Mutational analysis of an antibody Fv designed against a DinB family protein

The starting design was an antibody Fv directed against a DinB family protein from Bacillales, possibly a single domain of it. All structures and effects on binding were computed rather than measured.

Target sequence: MSVILALTVSFCLTVTHAWLGSFVLSKTSSPLLTKEVIQTMQVGDIERYFQEADRYVEEVIESFTDTFDELIEKEPSWKANGQVIGKTPRQLLIHSITHEFHHKGQIVAMLRLLNHTPENTDILVLE

Starting design: VH: EVQLVQSGAEVKKPGSSVKVSCKASGGTFKTYAISWVRQAPGQGLEWMGAILPIRGTPNYAQKFQGRVTITADESTSTAYMELSSLRSEDTAVYYCARNYRSFPVLGYWGQGTLVTVSS VL: NFMLTQPHSVSESPGKTVTISCTRSSGNILIEGVQWYQQRPGSAPTTVIYENNKRFSGVPDRFSGSIDSSSNSASLTISGLKTEDEADYYCQSYDFKSDALIFGGGTKLTVL

Backbone model:
Amino acid sequence: MSVILALTVSFCLTVTHAWLGSFVLSKTSSPLLTKEVIQTMQVGDIERYFQEADRYVEEVIESFTDTFDELIEKEPSWKANGQVIGKTPRQLLIHSITHEFHHKGQIVAMLRLLNHTPENTDILVLE
Amino acid sequence: EVQLVQSGAEVKKPGSSVKVSCKASGGTFKTYAISWVRQAPGQGLEWMGAILPIRGTPNYAQKFQGRVTITADESTSTAYMELSSLRSEDTAVYYCARNYRSFPVLGYWGQGTLVTVSS
Amino acid sequence: NFMLTQPHSVSESPGKTVTISCTRSSGNILIEGVQWYQQRPGSAPTTVIYENNKRFSGVPDRFSGSIDSSSNSASLTISGLKTEDEADYYCQSYDFKSDALIFGGGTKLTVL
Repeated sequence: MSVILALTVSFCLTVTHAWLGSFVLSKTSSPLLTKEVIQTMQVGDIERYFQEADRYVEEVIESFTDTFDELIEKEPSWKANGQVIGKTPRQLLIHSITHEFHHKGQIVAMLRLLNHTPENTDILVLE
Repeated sequence: EVQLVQSGAEVKKPGSSVKVSCKASGGTFKTYAISWVRQAPGQGLEWMGAILPIRGTPNYAQKFQGRVTITADESTSTAYMELSSLRSEDTAVYYCARNYRSFPVLGYWGQGTLVTVSS
Repeated sequence: NFMLTQPHSVSESPGKTVTISCTRSSGNILIEGVQWYQQRPGSAPTTVIYENNKRFSGVPDRFSGSIDSSSNSASLTISGLKTEDEADYYCQSYDFKSDALIFGGGTKLTVL
């Protein structure tokens, strides 16, 4: 696994995992990939993290339709400063989708250079 | 301080339903998941399902799909678990638990509610 | 789904160190995470270790958690065993595919 690929994946997935996975959905309190995980990641682990990000987006779209504009006030789990912040699911969904589309193309190119064809590269296609 | 207080013990007949309550205090209710975990006498812990109140849609363990209903009432900070079509095998202590920062981590536990199913 | 396999029982003398294992049958235990719970007789479970190796509030530092990625297993280690450590210990992990929590079968720790 190239260190550059692992770092690009970490950066791409961080916003969705942190804001949607942790802040909105409370699915994880450690949304940032650790050095240990980055150093040992296989391509299957990368695919799993993309699938998880897709699921977070889908859950927020499908399950928060009546609460998209409700303010969520809590301390982000990945920041250890005790500061409570307020964000809405709508704000965080838009931010996460925009960020993830930007990096998706970079990751697909890197996987192909490593001689791997991704099973599904359209994780944020909304029709 | 986060505290979870459950409703009292119940004795039920086979084929009936039971609804156990779990009142949360000492923290924000709608942004933390409440899980339900049961323990049959002399047996291990078994996760039944959970709800995140702000999401509203619960998720259930496959074993209980169709028999369990988990709900939350934000106005009273209370979660509920209802198990229908009771059998003697459903005799167990039923716990609620609130996550600690993330769904997989059951940080705070209720005292448990014994449900006995007997003829 | 996957299974978490624990020994049925372990025992050790006061002051010694015991290790309780938890092996996950599929998926990556490091990534999916492991929690450890203690249940004393007649009591609700309490959280000991979360997210592989983090101690829950109030848990003594003689309790520790670790991961062995090569065997896809977790370990709870209790050093300086005390008689009050006698309890059932459960590991628990997340099932990404079903979005569910799975418990191990539990380990009865006896302090002799």

Numbering is sequential along each chain, and residues without a VH or VL label belong to the target. In the starting model, CDR-H2 placed VH I54 against F64 and I72, while CDR-H3 lay along the S26–S29 loop and reached S77. The light chain covered a helical surface, with VL I31 against V37 and Y49, and VL F96 across R48, Q51, E52 and R55. This design served as the first lead.

The first variant, VL I31→L with VL F96→I, was predicted to bind far more weakly. Both positions had rested on the helical surface, but the new complex could not be modelled reliably, so its contacts offered no explanation.

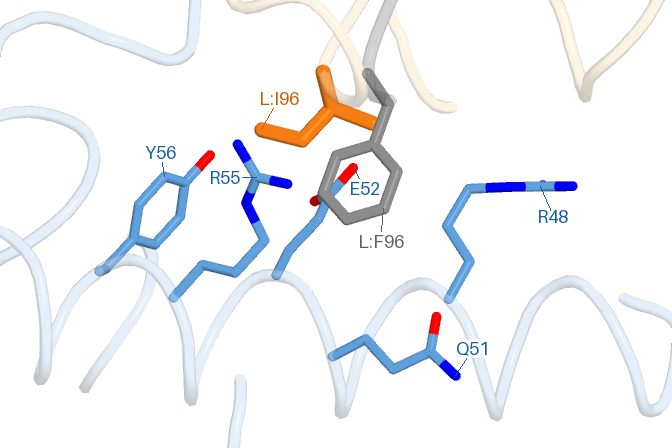
VL F96→I near R48, Q51, E52 and R55, with the old side chain gray, the new one orange and target residues blue. Only one of the repeated predictions is pictured each time, with dashes for its possible hydrogen bonds; the text follows the consensus of the predictions, so the two can differ.

With VH S102→N and VL F96→E, predicted affinity fell. The CDR-H3 asparagine added hydrogen bonds to S22, S77 and the backbone of T28 and S29. In CDR-L3, however, glutamate replaced broad aromatic packing with a negative charge beside E52, and this probably outweighed the new bonds.

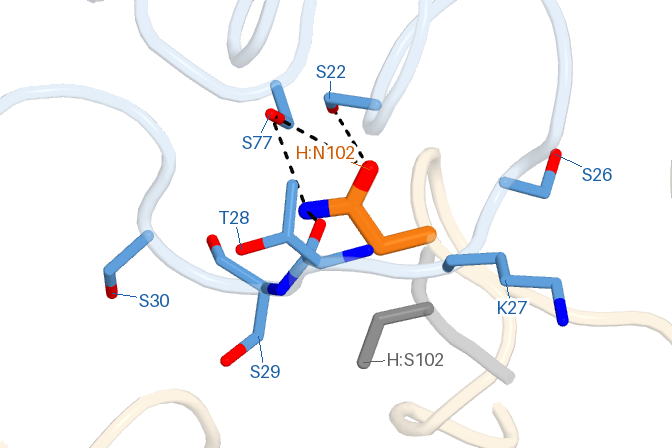
VH S102→N with target S22, T28, S29 and S77.

Combining VH R101→H with VL L30→H left predicted affinity about level, and the starting design was retained. The hydrogen bond from VH R101 to the S77 backbone and the packing of VL L30 on V37 both disappeared, apparently at little net cost in this setting.

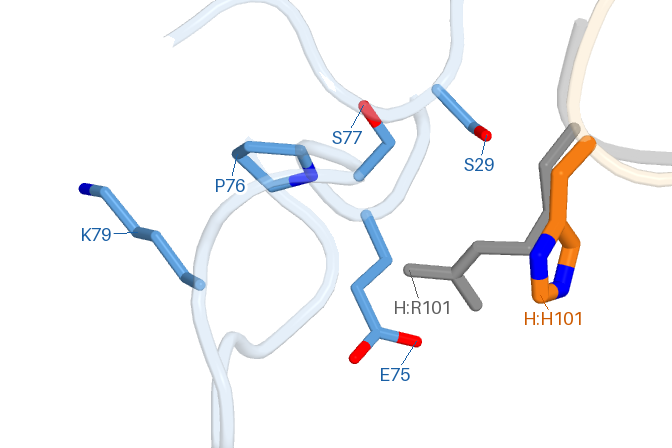
VH R101→H near target S29, E75 and S77.

VL I31→W together with VL F96→E was far inferior by the score. No dependable pose emerged. Crowding near V37 and Y49 and repulsion from E52 were plausible causes, but neither could be confirmed.

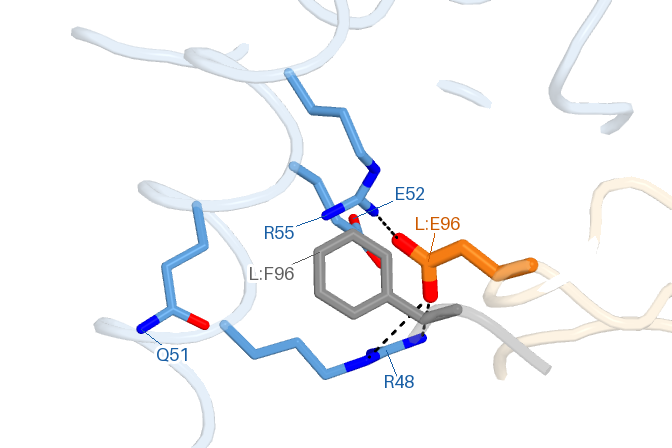
VL F96→E with target R48, Q51, E52 and R55.

On introducing VH K30→R and VH I54→Y, predicted affinity rose, and this variant became the current lead. The tyrosine preserved packing against F64 and I72, reached V24, and hydrogen-bonded to K74 and the backbone of F23 and V24. The CDR-H1 arginine only grazed E70, where lysine had formed a salt bridge. Tyrosine, which offers a nonpolar ring and a polar tip to this mixed surface, was the likelier contributor, although the mutations were not separated.

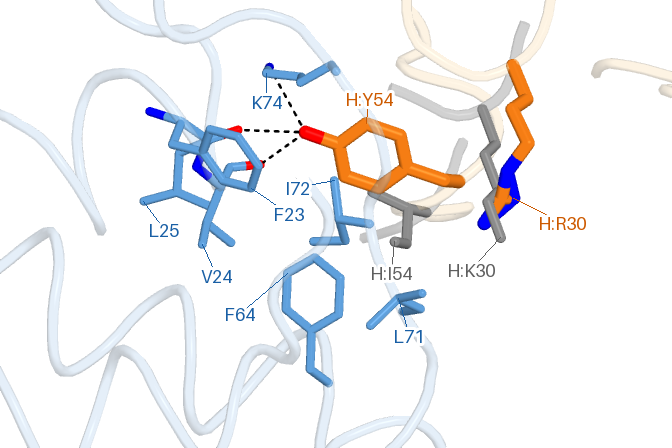
VH I54→Y and VH K30→R with target F23, V24, F64, I72 and K74.

The single mutation VH Y54→G was expected to hurt binding relative to the current lead. Lacking a side chain, glycine made no stable contact, and neighbouring VH R55 lost its salt bridge to E59 and hydrogen bond to S63. A substantial side chain here may both fill the site and steady CDR-H2.

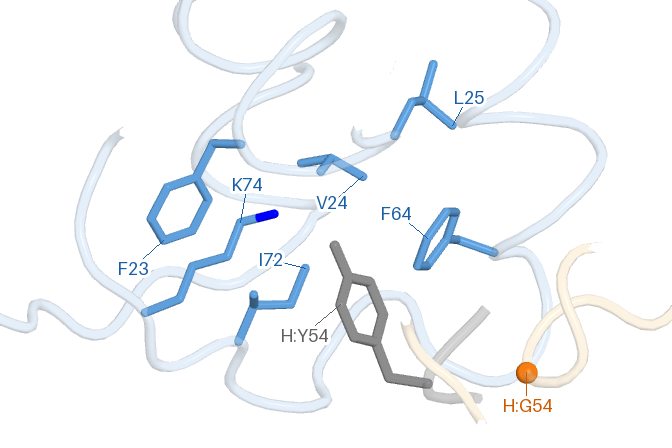
VH Y54→G near target V24, F64, I72 and K74.

VH R101→H, now made alone, was predicted to bind more weakly. The shorter histidine kept neither the packing on S29 nor the bond to the S77 backbone. Since the same mutation had been tolerated in an earlier pair, its cost appeared to depend on the surrounding sequence.

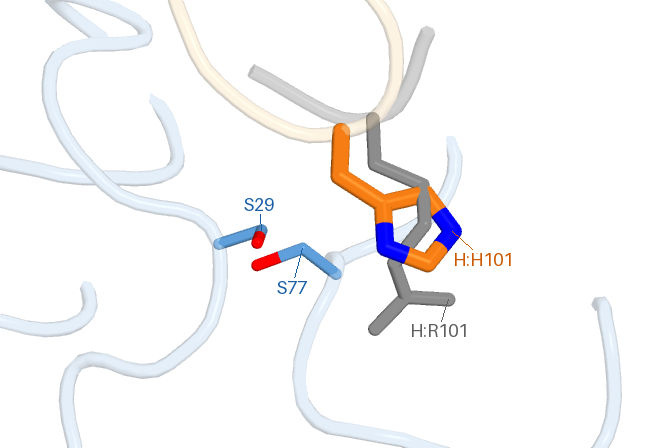
VH R101→H with target S29 and S77.

A variant carrying VH R55→H and VH R101→S scored on a par with the current lead and was not adopted. Histidine held on to S63 and F64 but gave up the E59 salt bridge, while serine only brushed E75 and S77. New contacts from VH T31 and VH Y32 to K74 and E75 may have compensated.

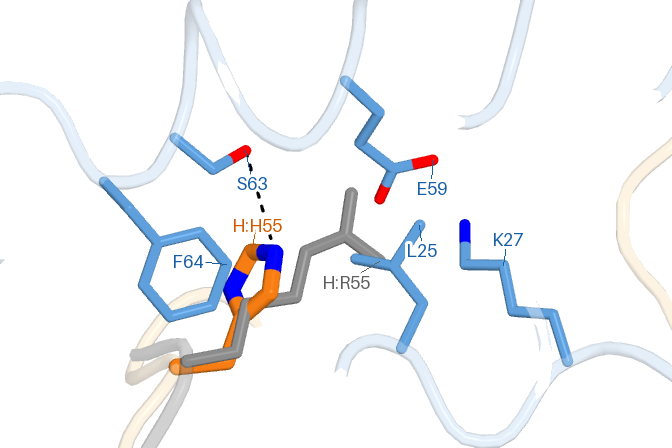
VH R55→H among target K27, E59, S63 and F64.

VH R101→K plus VL L30→F made no appreciable difference to predicted affinity, so the lead stood. Lysine traded the S77 backbone bond for a salt bridge with E75, and phenylalanine extended the CDR-L1 packing from V37 to T40. Additional contact thus did not guarantee a computed gain.

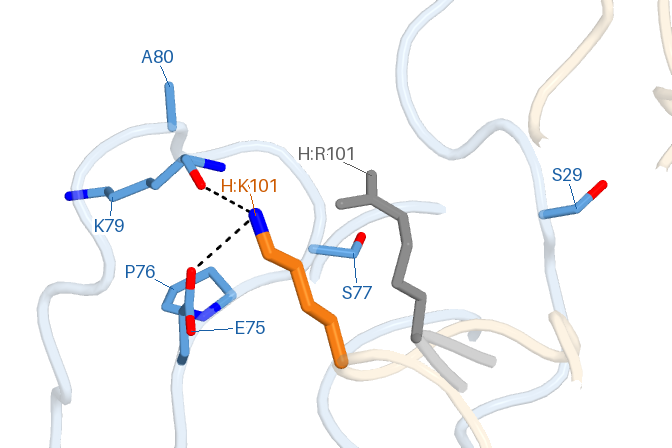
VH R101→K near target E75, P76 and S77.

With VH L52→F and VL F96→R, predicted affinity fell steeply. The new phenylalanine lay against S26 and K27, and the arginine formed a salt bridge with E52 but no longer engaged R55. VH Y54 also lost its bonds to the F23 and V24 backbone. The charge pair seemingly could not make up for disturbances at both sites.

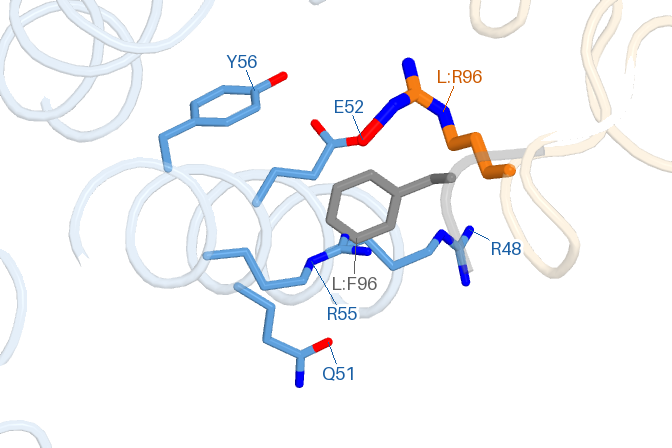
VL F96→R with target R48, E52, R55 and Y56.

The pair VH S102→T and VL F96→L was inferior by the score. Threonine spread its packing to S22 and S26, whereas leucine retained E52 but lost R55. A flat ring may cover these long charged side chains better than a branched aliphatic group does, though the threonine could have shared responsibility.

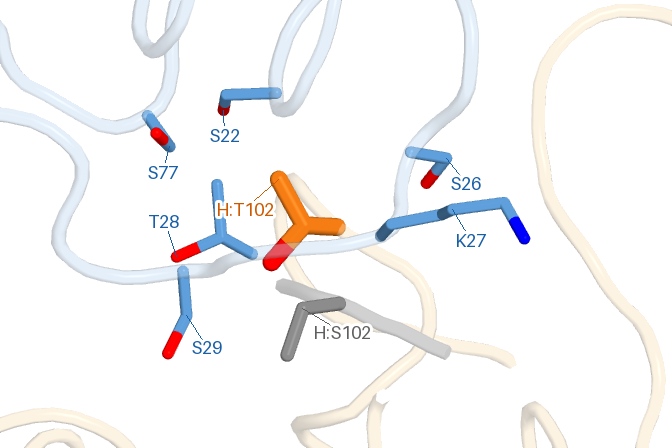
VH S102→T beside target S22, S26, T28 and S29.

VH Y54→K with VH F103→Y was predicted to bind about as tightly as the current lead and was set aside. Lysine still lay against F64 and I72, presumably through its long hydrocarbon stem, and paired with E70 in place of the former hydrogen bonds. The CDR-H3 tyrosine left S26 for S29 and S77. These exchanges appeared to balance.

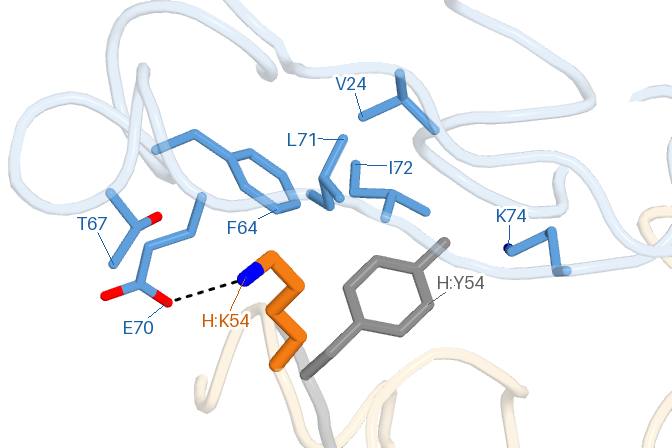
VH Y54→K with target F64, E70 and I72.

The variant with VL I31→F and VL K97→T was predicted to bind more tightly and became the current lead. The CDR-L1 phenylalanine rested on R48, whereas isoleucine had touched V37 and D45 in the preceding lead. Threonine, like lysine before it, scarcely reached R55. A larger packing surface or less positive charge near R55 could each have helped, and their effects could not be separated.

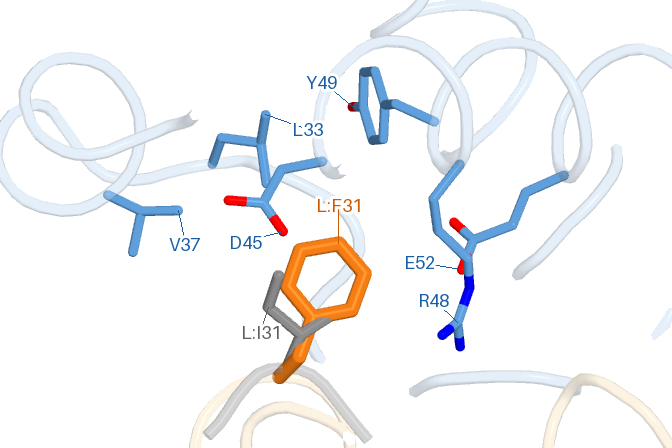
VL I31→F among target V37, D45, R48 and Y49.

After VH R101→K and VH F103→Q, predicted affinity was essentially unchanged, and neither was kept. Lysine ran along E75–S77 and bonded to the K79 backbone, while glutamine exchanged the S26 contacts for S29 and S77. Lost packing of VH S102 on T28 and S29 may have offset any benefit.

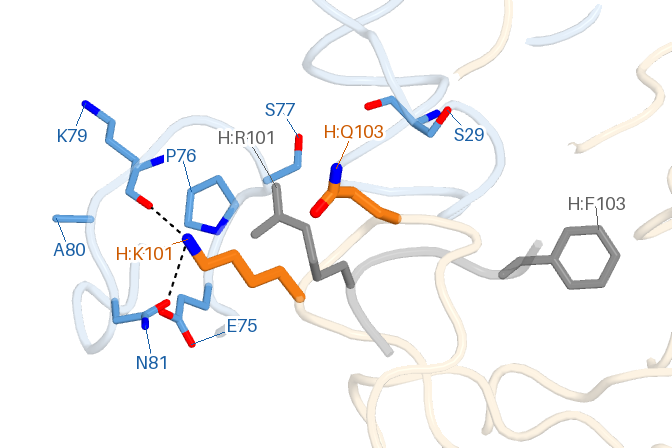
VH R101→K and VH F103→Q with target S29, E75, S77 and K79.

VH F103→S alone raised predicted affinity and was carried forward. Serine touched S29 and gave up the packing and hydrogen bonds with S26, while VH T31 gained hydrogen bonds with E73 and K74. The local contacts did not explain the gain; the small side chain may have let the heavy chain settle more favourably against that strand.

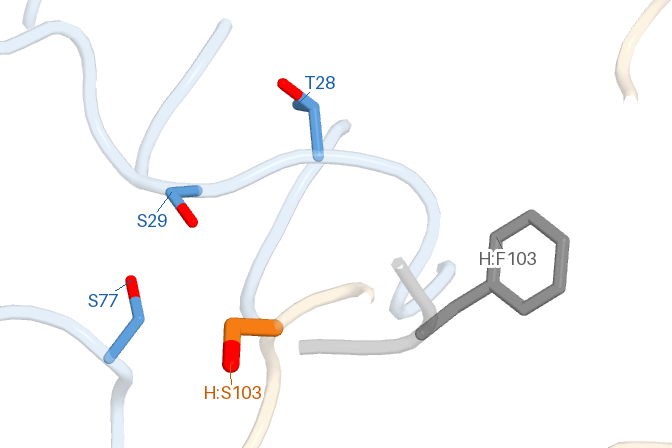
VH F103→S near target T28, S29 and S77, with the old binder superimposed on the new pose.

VH Y54→R combined with VL F31→Y was comparable by the score and did not displace the lead. Arginine turned to E70, forming a salt bridge there and hydrogen bonds with T67 and the nearby backbone. The VL tyrosine bonded to D45 but no longer covered V37 and M41. New polar contacts apparently just matched what was surrendered.

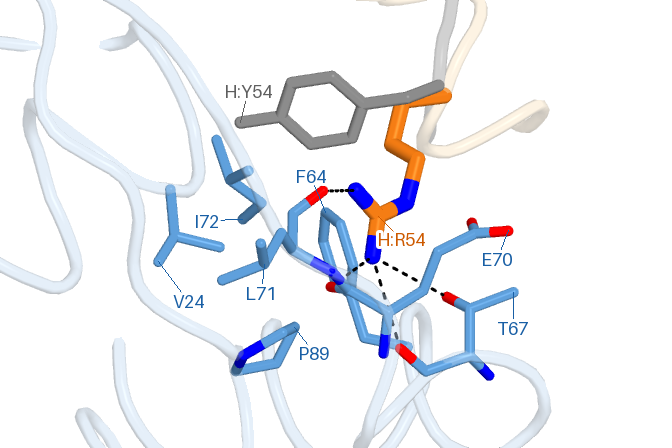
VH Y54→R with target T67, E70 and L71.

The best design overall carried VH K30→R, VH I54→Y, VH F103→S, VL I31→F and VL K97→T. It had a confidently modelled interface and was predicted to bind far more tightly than the start.

Final design: VH: EVQLVQSGAEVKKPGSSVKVSCKASGGTFRTYAISWVRQAPGQGLEWMGAILPYRGTPNYAQKFQGRVTITADESTSTAYMELSSLRSEDTAVYYCARNYRSSPVLGYWGQGTLVTVSS VL: NFMLTQPHSVSESPGKTVTISCTRSSGNILFEGVQWYQQRPGSAPTTVIYENNKRFSGVPDRFSGSIDSSSNSASLTISGLKTEDEADYYCQSYDFTSDALIFGGGTKLTVL

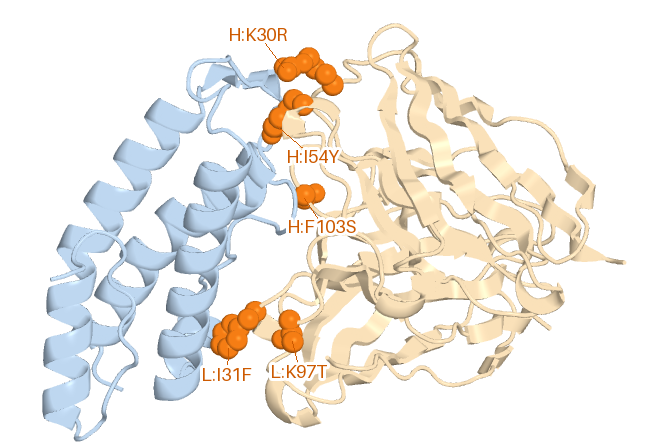
The final complex, with the target pale blue, the binder pale orange and side chains that differ from the start as orange spheres.

Taken together, the predictions favoured aromatic packing on the target's helices, with VL F96 against E52, R55 and Y56, and VL F31 against V37, M41, D45 and Y49. The latter arrived with VL T97, which ultimately hydrogen-bonded to R48. At VH 54 they favoured a large side chain with a polar end: tyrosine covered F64 and I72 while bonding to the target backbone, and lysine or arginine was tolerated in paired variants. Beside it, VH R55 engaged E59 and S63. Serine was preferred at VH 103, accompanied by hydrogen bonds from VH T31, VH Y32 and VH S102 to the E73–S77 stretch. The predictions argued against glycine at VH 54, against histidine alone at the otherwise tolerant VH 101, and most consistently against replacing VL F96. Every variant lacking that ring scored lower, although each also carried a second mutation.